Interviewer: One glutamate on the target, a VVA0879 family protein from Ruthenibacterium lactatiformans, meets all three binding loops of our starting nanobody.

The target: MKYKKIQTEQQWLNEGIAKYGAWIPNWRFKCPCCGRINTAEEFDKVGLDVEDASQFCIGNFKKKTGCNYATMRTISRHNEGCRLIRFDDGRRLAVFDFSD

The nanobody: QVQLVESGGGLVQAGDSLRLSCAASGRTFFIFAMAWFRQAPGKEREFVAAIKWYSDRTYYADSVRGRFTISKDNAKNTVNLRMNSLKSEDTAIYYCAAGGFNVRIDEYGSNDYPYWGQGTQVTVSS

The two are predicted to dock like this:
Amino acid sequence: MKYKKIQTEQQWLNEGIAKYGAWIPNWRFKCPCCGRINTAEEFDKVGLDVEDASQFCIGNFKKKTGCNYATMRTISRHNEGCRLIRFDDGRRLAVFDFSD
Amino acid sequence: QVQLVESGGGLVQAGDSLRLSCAASGRTFFIFAMAWFRQAPGKEREFVAAIKWYSDRTYYADSVRGRFTISKDNAKNTVNLRMNSLKSEDTAIYYCAAGGFNVRIDEYGSNDYPYWGQGTQVTVSS
């Protein structure tokens, strides 16, 4: 499988902080399937974890908005638009790319 | 990386209230959730309460729901546990724990929380 980027958690968080600051609700993620920019804040506003913005397009939770793509649900058809995050405990997580 | 220090434990009587606090230091922007666990003598450690760091979403074990309240102060990197209507069954060492990105809150244990404090004793006499 090919990912756009493979990073440690520290590398990924540092990149996000440099781009958006340390307040995670301000972060912006691009769905690789439909191209929608999903913000962590909009996930918080519908009662979801802000982290979910990195793994789910908002269309999983709102009608007529975005699509129903999710990185952890299916065989990874859109991995080249995603990043793989490696955690110190050995966990690996596919996440959406950052937006511009 | 992240250090957690609990405080506020002590000896109280049944029916009393107590407030625990946990201060986080180090690489605190790695924290995405904080939780309280407890362990009574001879028992397995059990989940008490958790809060997501970047939202107000909270989670409670059934045994404490309605009596305990978890809260946070993001600016001070602290989490608190207000414990009301304490019972002798609440006697335990209370541990603060912190979870990183994408931590899933559950009742099964510590595998989702890489950072732990040393604990603070709460003793409830009848």

What surrounds that glutamate?

Designer: The target's Glu51 lies between acidic Asp49 and Asp52 and hydrophobic Trp12, Leu13, Phe87 and Leu93. Numbering is sequential along each chain, without an antibody scheme. All structures and outcomes here are computed predictions of the interface, not measurements.

Interviewer: Each trial mutates the template, the best nanobody so far. What about glycine 100 to serine with asparagine 102 to glycine, in CDR3?

Designer: Gly100 grazes the target's Glu51, while Asn102 hydrogen-bonds to Glu51 and Gln55 and rests against Leu93. The pair is expected to hurt. Ser100 bonds to the target's Arg91, perhaps too little to offset the bonds lost at 102.

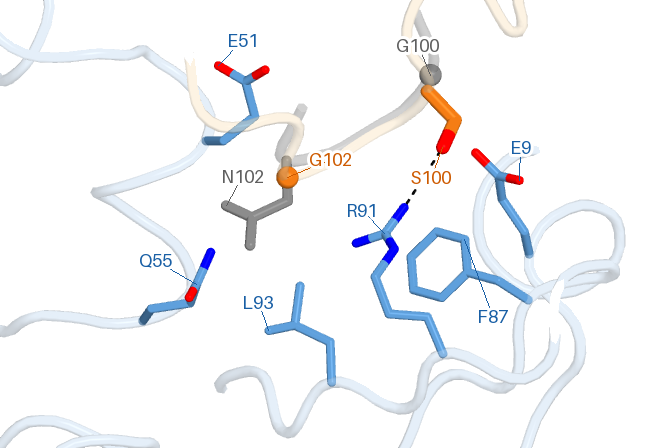
Asparagine 102 to glycine and glycine 100 to serine near target Glu51, Gln55 and Arg91, with old side chains gray, new ones orange and target residues blue. Here and below, any dashes link polar atoms that lie close in one sampled model; the text goes by what most predictions agree on, which may be fewer bonds.

Interviewer: And glycine 100 to serine with arginine 57 to histidine?

Designer: Arg57, in CDR2, lies against the target's Gly47 and Leu48, bonds to their backbone and forms a salt bridge with Asp49. Little change is expected. His57 hydrogen-bonds to Gly47 and Asp49, plausibly standing in for arginine, and Ser100 again reaches Arg91.

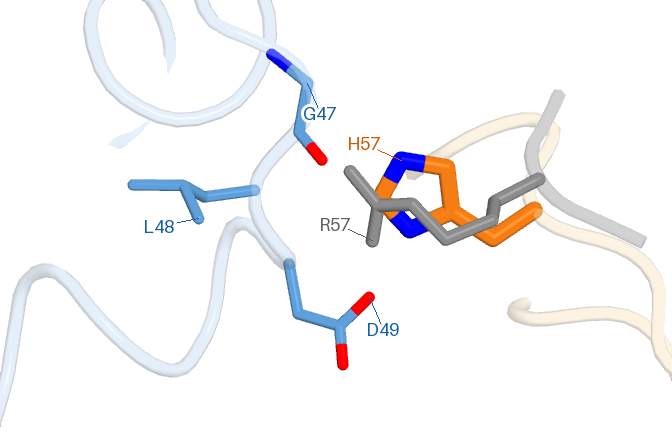
Arginine 57 to histidine beside target Gly47, Leu48 and Asp49.

Interviewer: Suppose glycine 100 to serine accompanies serine 110 to proline?

Designer: Gly100 has only its slight contact, and Ser110, also in CDR3, has no lasting one. This is expected to hurt. Ser100 merely brushes the target's Glu9 and Phe87, and Asn102 loses its backbone bond to Glu51. Proline stays off the target but may distort the loop.

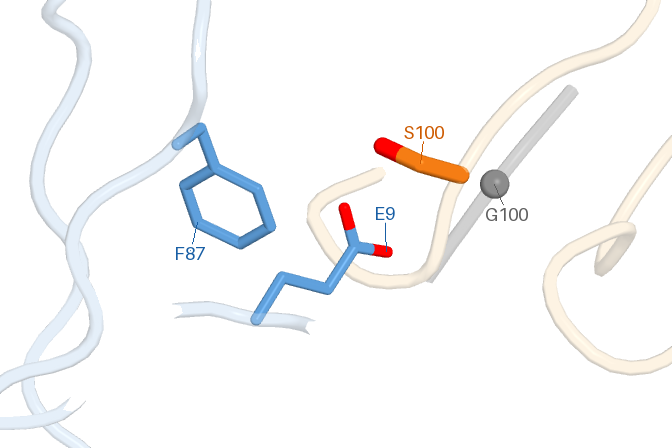
Glycine 100 to serine near target Glu9 and Phe87.

Interviewer: How about arginine 57 to serine with asparagine 102 to aspartate?

Designer: These hold the target's Gly47 to Asp49 stretch and its Glu51 and Gln55, respectively. We expect the mutations to hurt. No reliable placement emerges, but removing a positive charge and adding a negative one probably suits this acidic surface poorly.

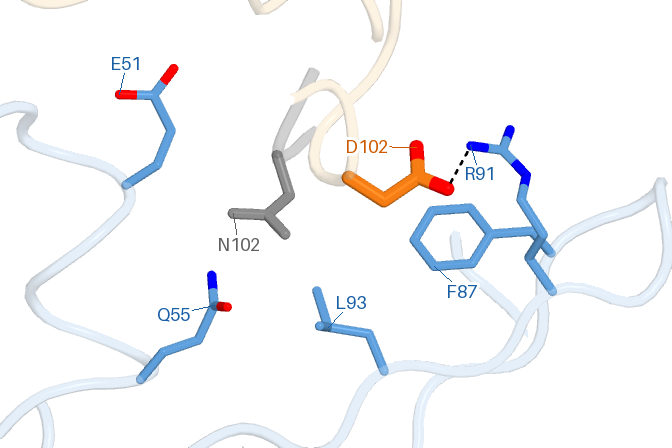
Asparagine 102 to aspartate near target Glu51, Gln55 and Leu93.

Interviewer: Serine 55 to tyrosine?

Designer: Ser55, in CDR2, just skims the target's Asp44. Tyrosine is expected to hurt. Its ring reaches the target's Asp49 and Val50, but the nanobody's Asn102 loses its backbone bond to Glu51, so the added bulk may shift the fit.

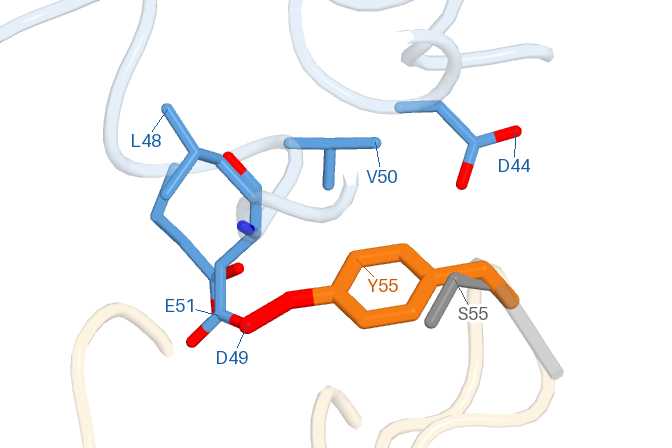
Serine 55 to tyrosine near target Asp44, Asp49 and Val50.

Interviewer: What of phenylalanine 30 to serine with phenylalanine 101 to threonine?

Designer: Phe30, in CDR1, covers the target's Glu9, Gln10 and Leu13. Phe101, in CDR3, nestles among its Trp12, Glu51, Phe87 and Leu93. Together the mutations are expected to hurt badly. The binding position becomes uncertain, presumably because small polar side chains cannot replace that hydrophobic contact.

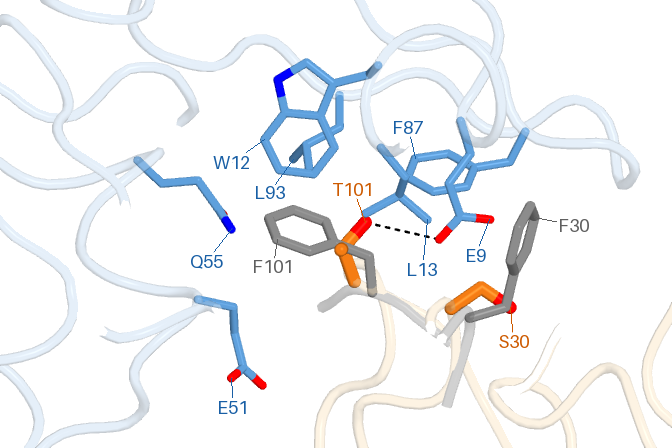
Phenylalanine 101 to threonine and phenylalanine 30 to serine near target Trp12, Leu13 and Phe87.

Interviewer: Tyrosine 54 to asparagine, with asparagine 102 to glycine?

Designer: Tyr54, in CDR2, lies against the target's Trp23, Ile24, Pro25 and Val50, and Asn102 bonds to Glu51 and Gln55. The pair is expected to hurt greatly. The complex is too uncertain to read, though asparagine likely covers that nonpolar patch poorly.

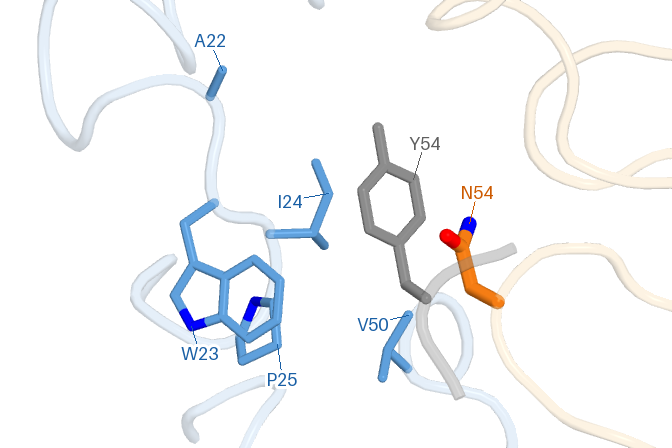
Tyrosine 54 to asparagine near target Trp23, Ile24, Pro25 and Val50.

Interviewer: And tyrosine 54 to arginine with phenylalanine 101 to tryptophan?

Designer: Those rings occupy the target's Trp23 and Trp12 patches, respectively. Expect this to hurt severely. Without a dependable structure, either could be responsible: arginine brings charge to a nonpolar surface, and tryptophan may be too large.

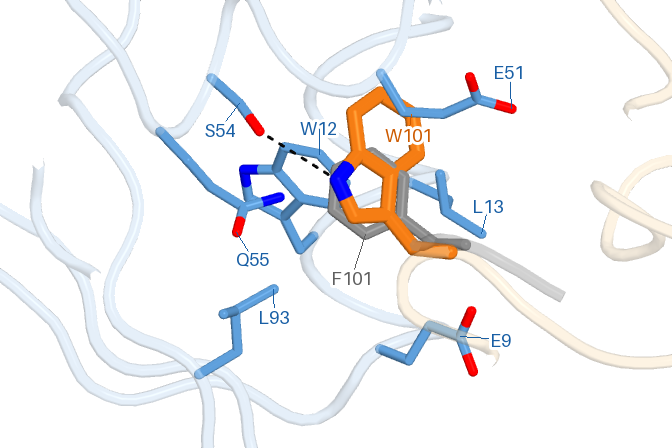
Phenylalanine 101 to tryptophan near target Trp12, Glu51 and Leu93.

Interviewer: What does arginine 57 to histidine do alone?

Designer: It replaces the arginine spanning the target's Gly47 to Asp49, and is expected to make little difference. His57 touches Leu48 and hydrogen-bonds to Asp49. The nanobody's Phe29 gains contact with the target's Leu13, Ala22 and Ile24, while its Arg104 loses a salt bridge to Asp52. These shifts may cancel.

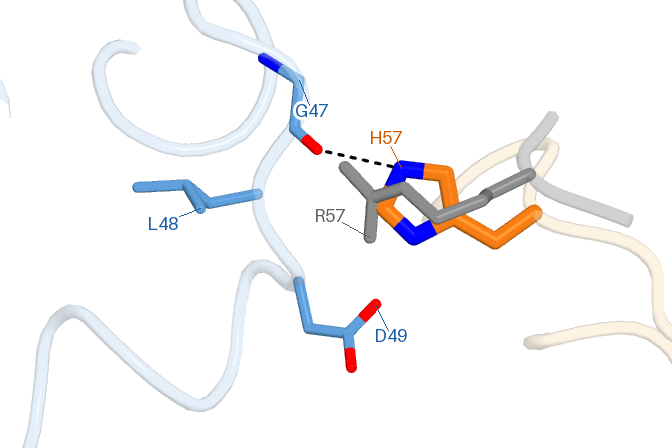
Arginine 57 to histidine near target Gly47, Leu48 and Asp49.

Interviewer: Asparagine 102 to glycine with aspartate 112 to lysine?

Designer: Asn102 meets the target's Glu51, Gln55 and Leu93; Asp112, in CDR3, makes no persistent contact. This is expected to help, and both mutations enter the template. Gly102 keeps the backbone bond to Glu51, and Phe29 gains the target's Leu13. Lys112 stays clear, but its charge may suit the acidic site. Neither earns separate credit.

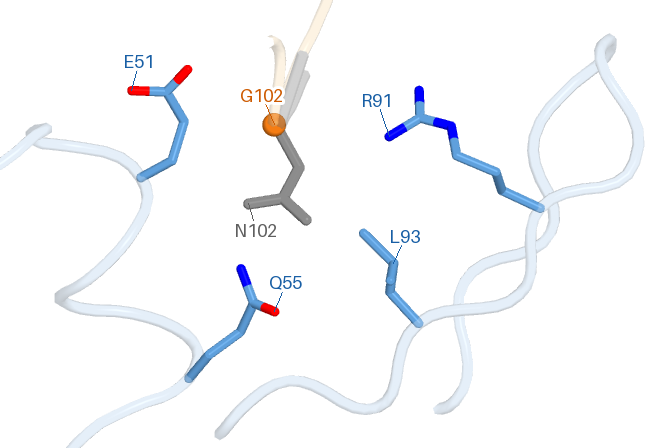
Asparagine 102 to glycine near target Glu51, Gln55 and Leu93.

Interviewer: Glutamate 107 to aspartate?

Designer: Glu107, in CDR3, has no regular partner on the target. Shortening it is expected to help, so Asp107 joins the template. It has no partner either, and the contacts leave the gain unexplained.

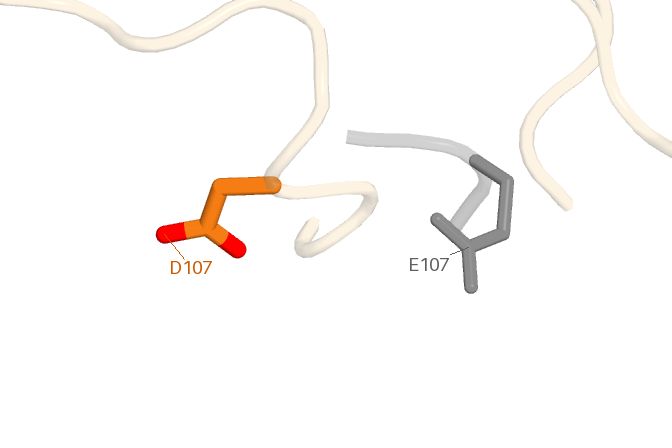
Glutamate 107 to aspartate, with the old nanobody laid onto the new pose and no target residue close enough to draw.

Interviewer: Arginine 27 to threonine with tyrosine 54 to tryptophan?

Designer: Arg27, in CDR1, hydrogen-bonds to the target's Gln10, and Tyr54 now covers Trp23, Ile24 and Pro25. The combination is expected to hurt considerably. Trp54 adds Val50, but Thr27 loses Gln10. The nanobody's Gly102 also releases Glu51, and its framework Asn74 leaves Trp23. The shorter side chain or the larger ring could be unsettling the fit.

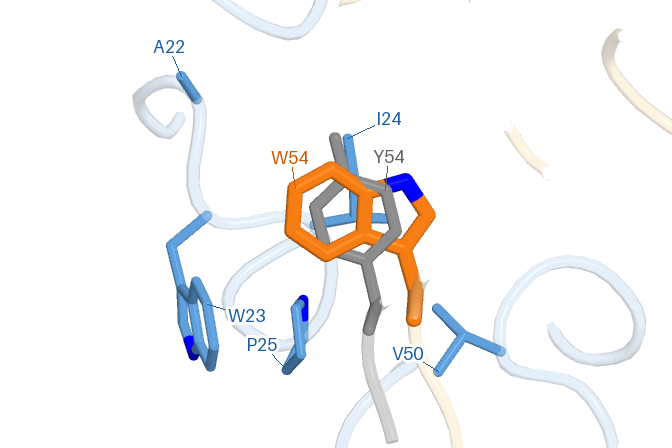
Tyrosine 54 to tryptophan near target Trp23, Ile24, Pro25 and Val50.

Interviewer: How do phenylalanine 29 to asparagine and arginine 57 to serine fare?

Designer: Phe29, in CDR1, leans on the target's Leu13 and Ile17, while Arg57 holds Gly47 and Asp49. They are expected to hurt a great deal. Asn29 retains only Ile17, and Ser57 hardly reaches its neighbours, so lost hydrophobic cover and the missing salt bridge may both matter.

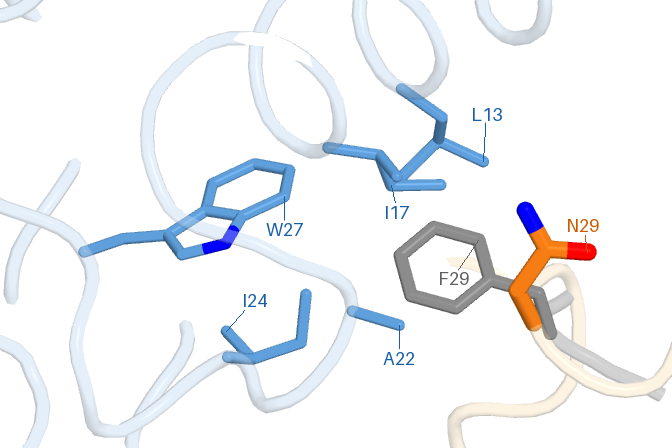
Phenylalanine 29 to asparagine near target Leu13 and Ile17.

Interviewer: Phenylalanine 32 to valine with phenylalanine 101 to asparagine?

Designer: Phe32, in CDR1, touches the target's Ile24 and Glu51. Phe101 fills the Trp12 patch, and its backbone now bonds to the target's Arg91. Replacing both is expected to hurt sharply. No trustworthy arrangement appears; the smaller side chains probably leave gaps around Glu51.

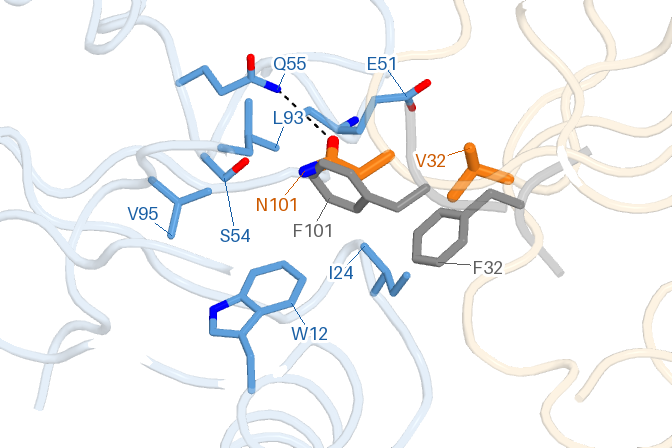
Phenylalanine 101 to asparagine and phenylalanine 32 to valine near target Trp12, Ile24 and Glu51.

Interviewer: Tyrosine 54 to phenylalanine with glycine 102 to alanine?

Designer: Tyr54 covers the Trp23 patch, and Gly102 bonds to the target's Glu51. Small as they are, these mutations are expected to hurt badly. Phe54 keeps the patch and adds Val50, but Ala102 loses the bond. The nanobody's Phe101 and Arg104 also let go of the target's Arg91 and Asp49, respectively. Alanine may alter the loop's shape, though the missing tyrosine hydroxyl could matter too.

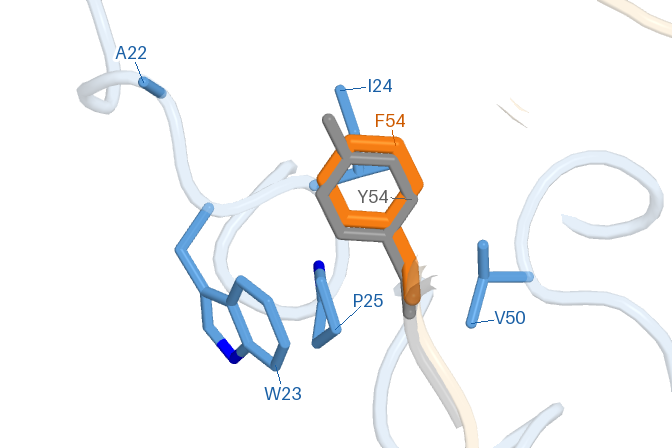
Tyrosine 54 to phenylalanine near target Trp23, Ile24, Pro25 and Val50.

Interviewer: Arginine 57 to histidine with tyrosine 108 to valine?

Designer: Arg57 holds the target's Gly47 and Asp49; Tyr108, in CDR3, makes no consistent contact. The pair is expected to help and passes into the template. His57 rests against Gly47 and Leu48, while Val108 stays off the target. Histidine alone was neutral earlier, so valine may contribute indirectly, but the template has changed since.

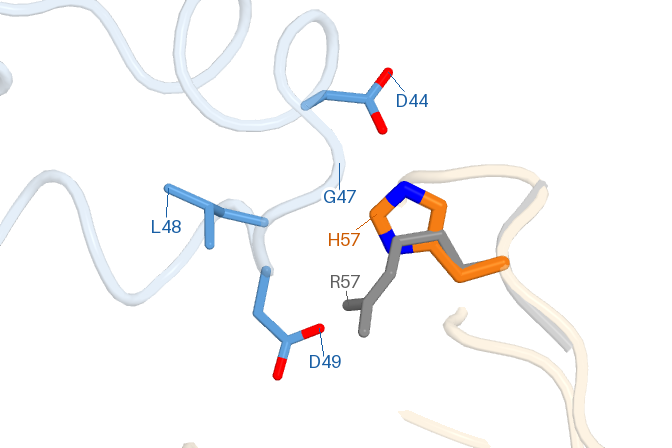
Arginine 57 to histidine near target Asp44, Gly47, Leu48 and Asp49.

Interviewer: And histidine 57 to serine?

Designer: His57 lies along the target's Gly47 and Leu48. This single mutation is expected to hurt substantially. Ser57 keeps no stable contact, suggesting that it is too short for a loop that both histidine and arginine reach.

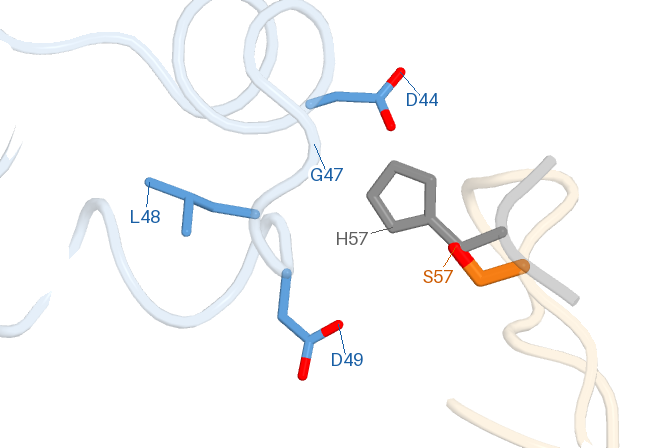
Histidine 57 to serine near target Gly47 and Leu48.

Interviewer: Which design comes out best?

Designer: The one carrying His57, Gly102, Asp107, Val108 and Lys112. It is predicted to be far better than the start, with a confidently modelled interface.

Its sequence: QVQLVESGGGLVQAGDSLRLSCAASGRTFFIFAMAWFRQAPGKEREFVAAIKWYSDHTYYADSVRGRFTISKDNAKNTVNLRMNSLKSEDTAIYYCAAGGFGVRIDDVGSNKYPYWGQGTQVTVSS

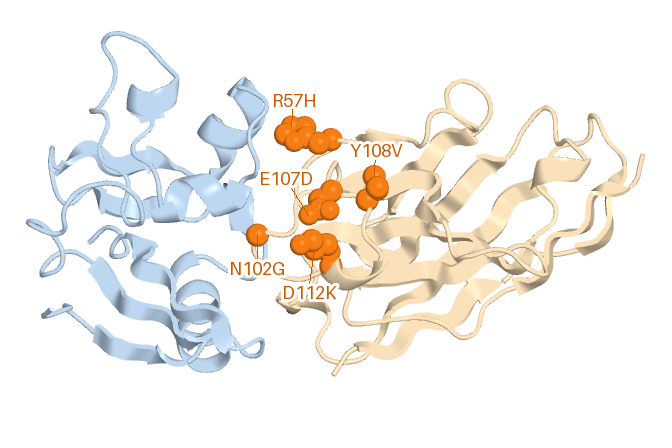
The final complex, with the target pale blue, the nanobody pale orange and side chains that differ from the start as orange spheres.

Interviewer: What does this target want from a binder?

Designer: The predictions favor aromatic cover: the nanobody's Phe29, Phe30 and Phe32 over the target's Leu13, Ile17 and Ile24, Tyr54 against Trp23, and Phe101 beside Trp12 and Phe87. Replacing these fares poorly, though always in paired mutations. Every improved design keeps Lys52 and Arg104 facing the target's acidic Asp49, Glu51 and Asp52, Arg27 near Gln10, and a backbone bond from position 102 to Glu51. Position 57 needs reach, from histidine or arginine, and CDR3 positions off the interface also matter. The predictions favor avoiding serine at 57, tyrosine at 55, and small or polar substitutes for the aromatic rings.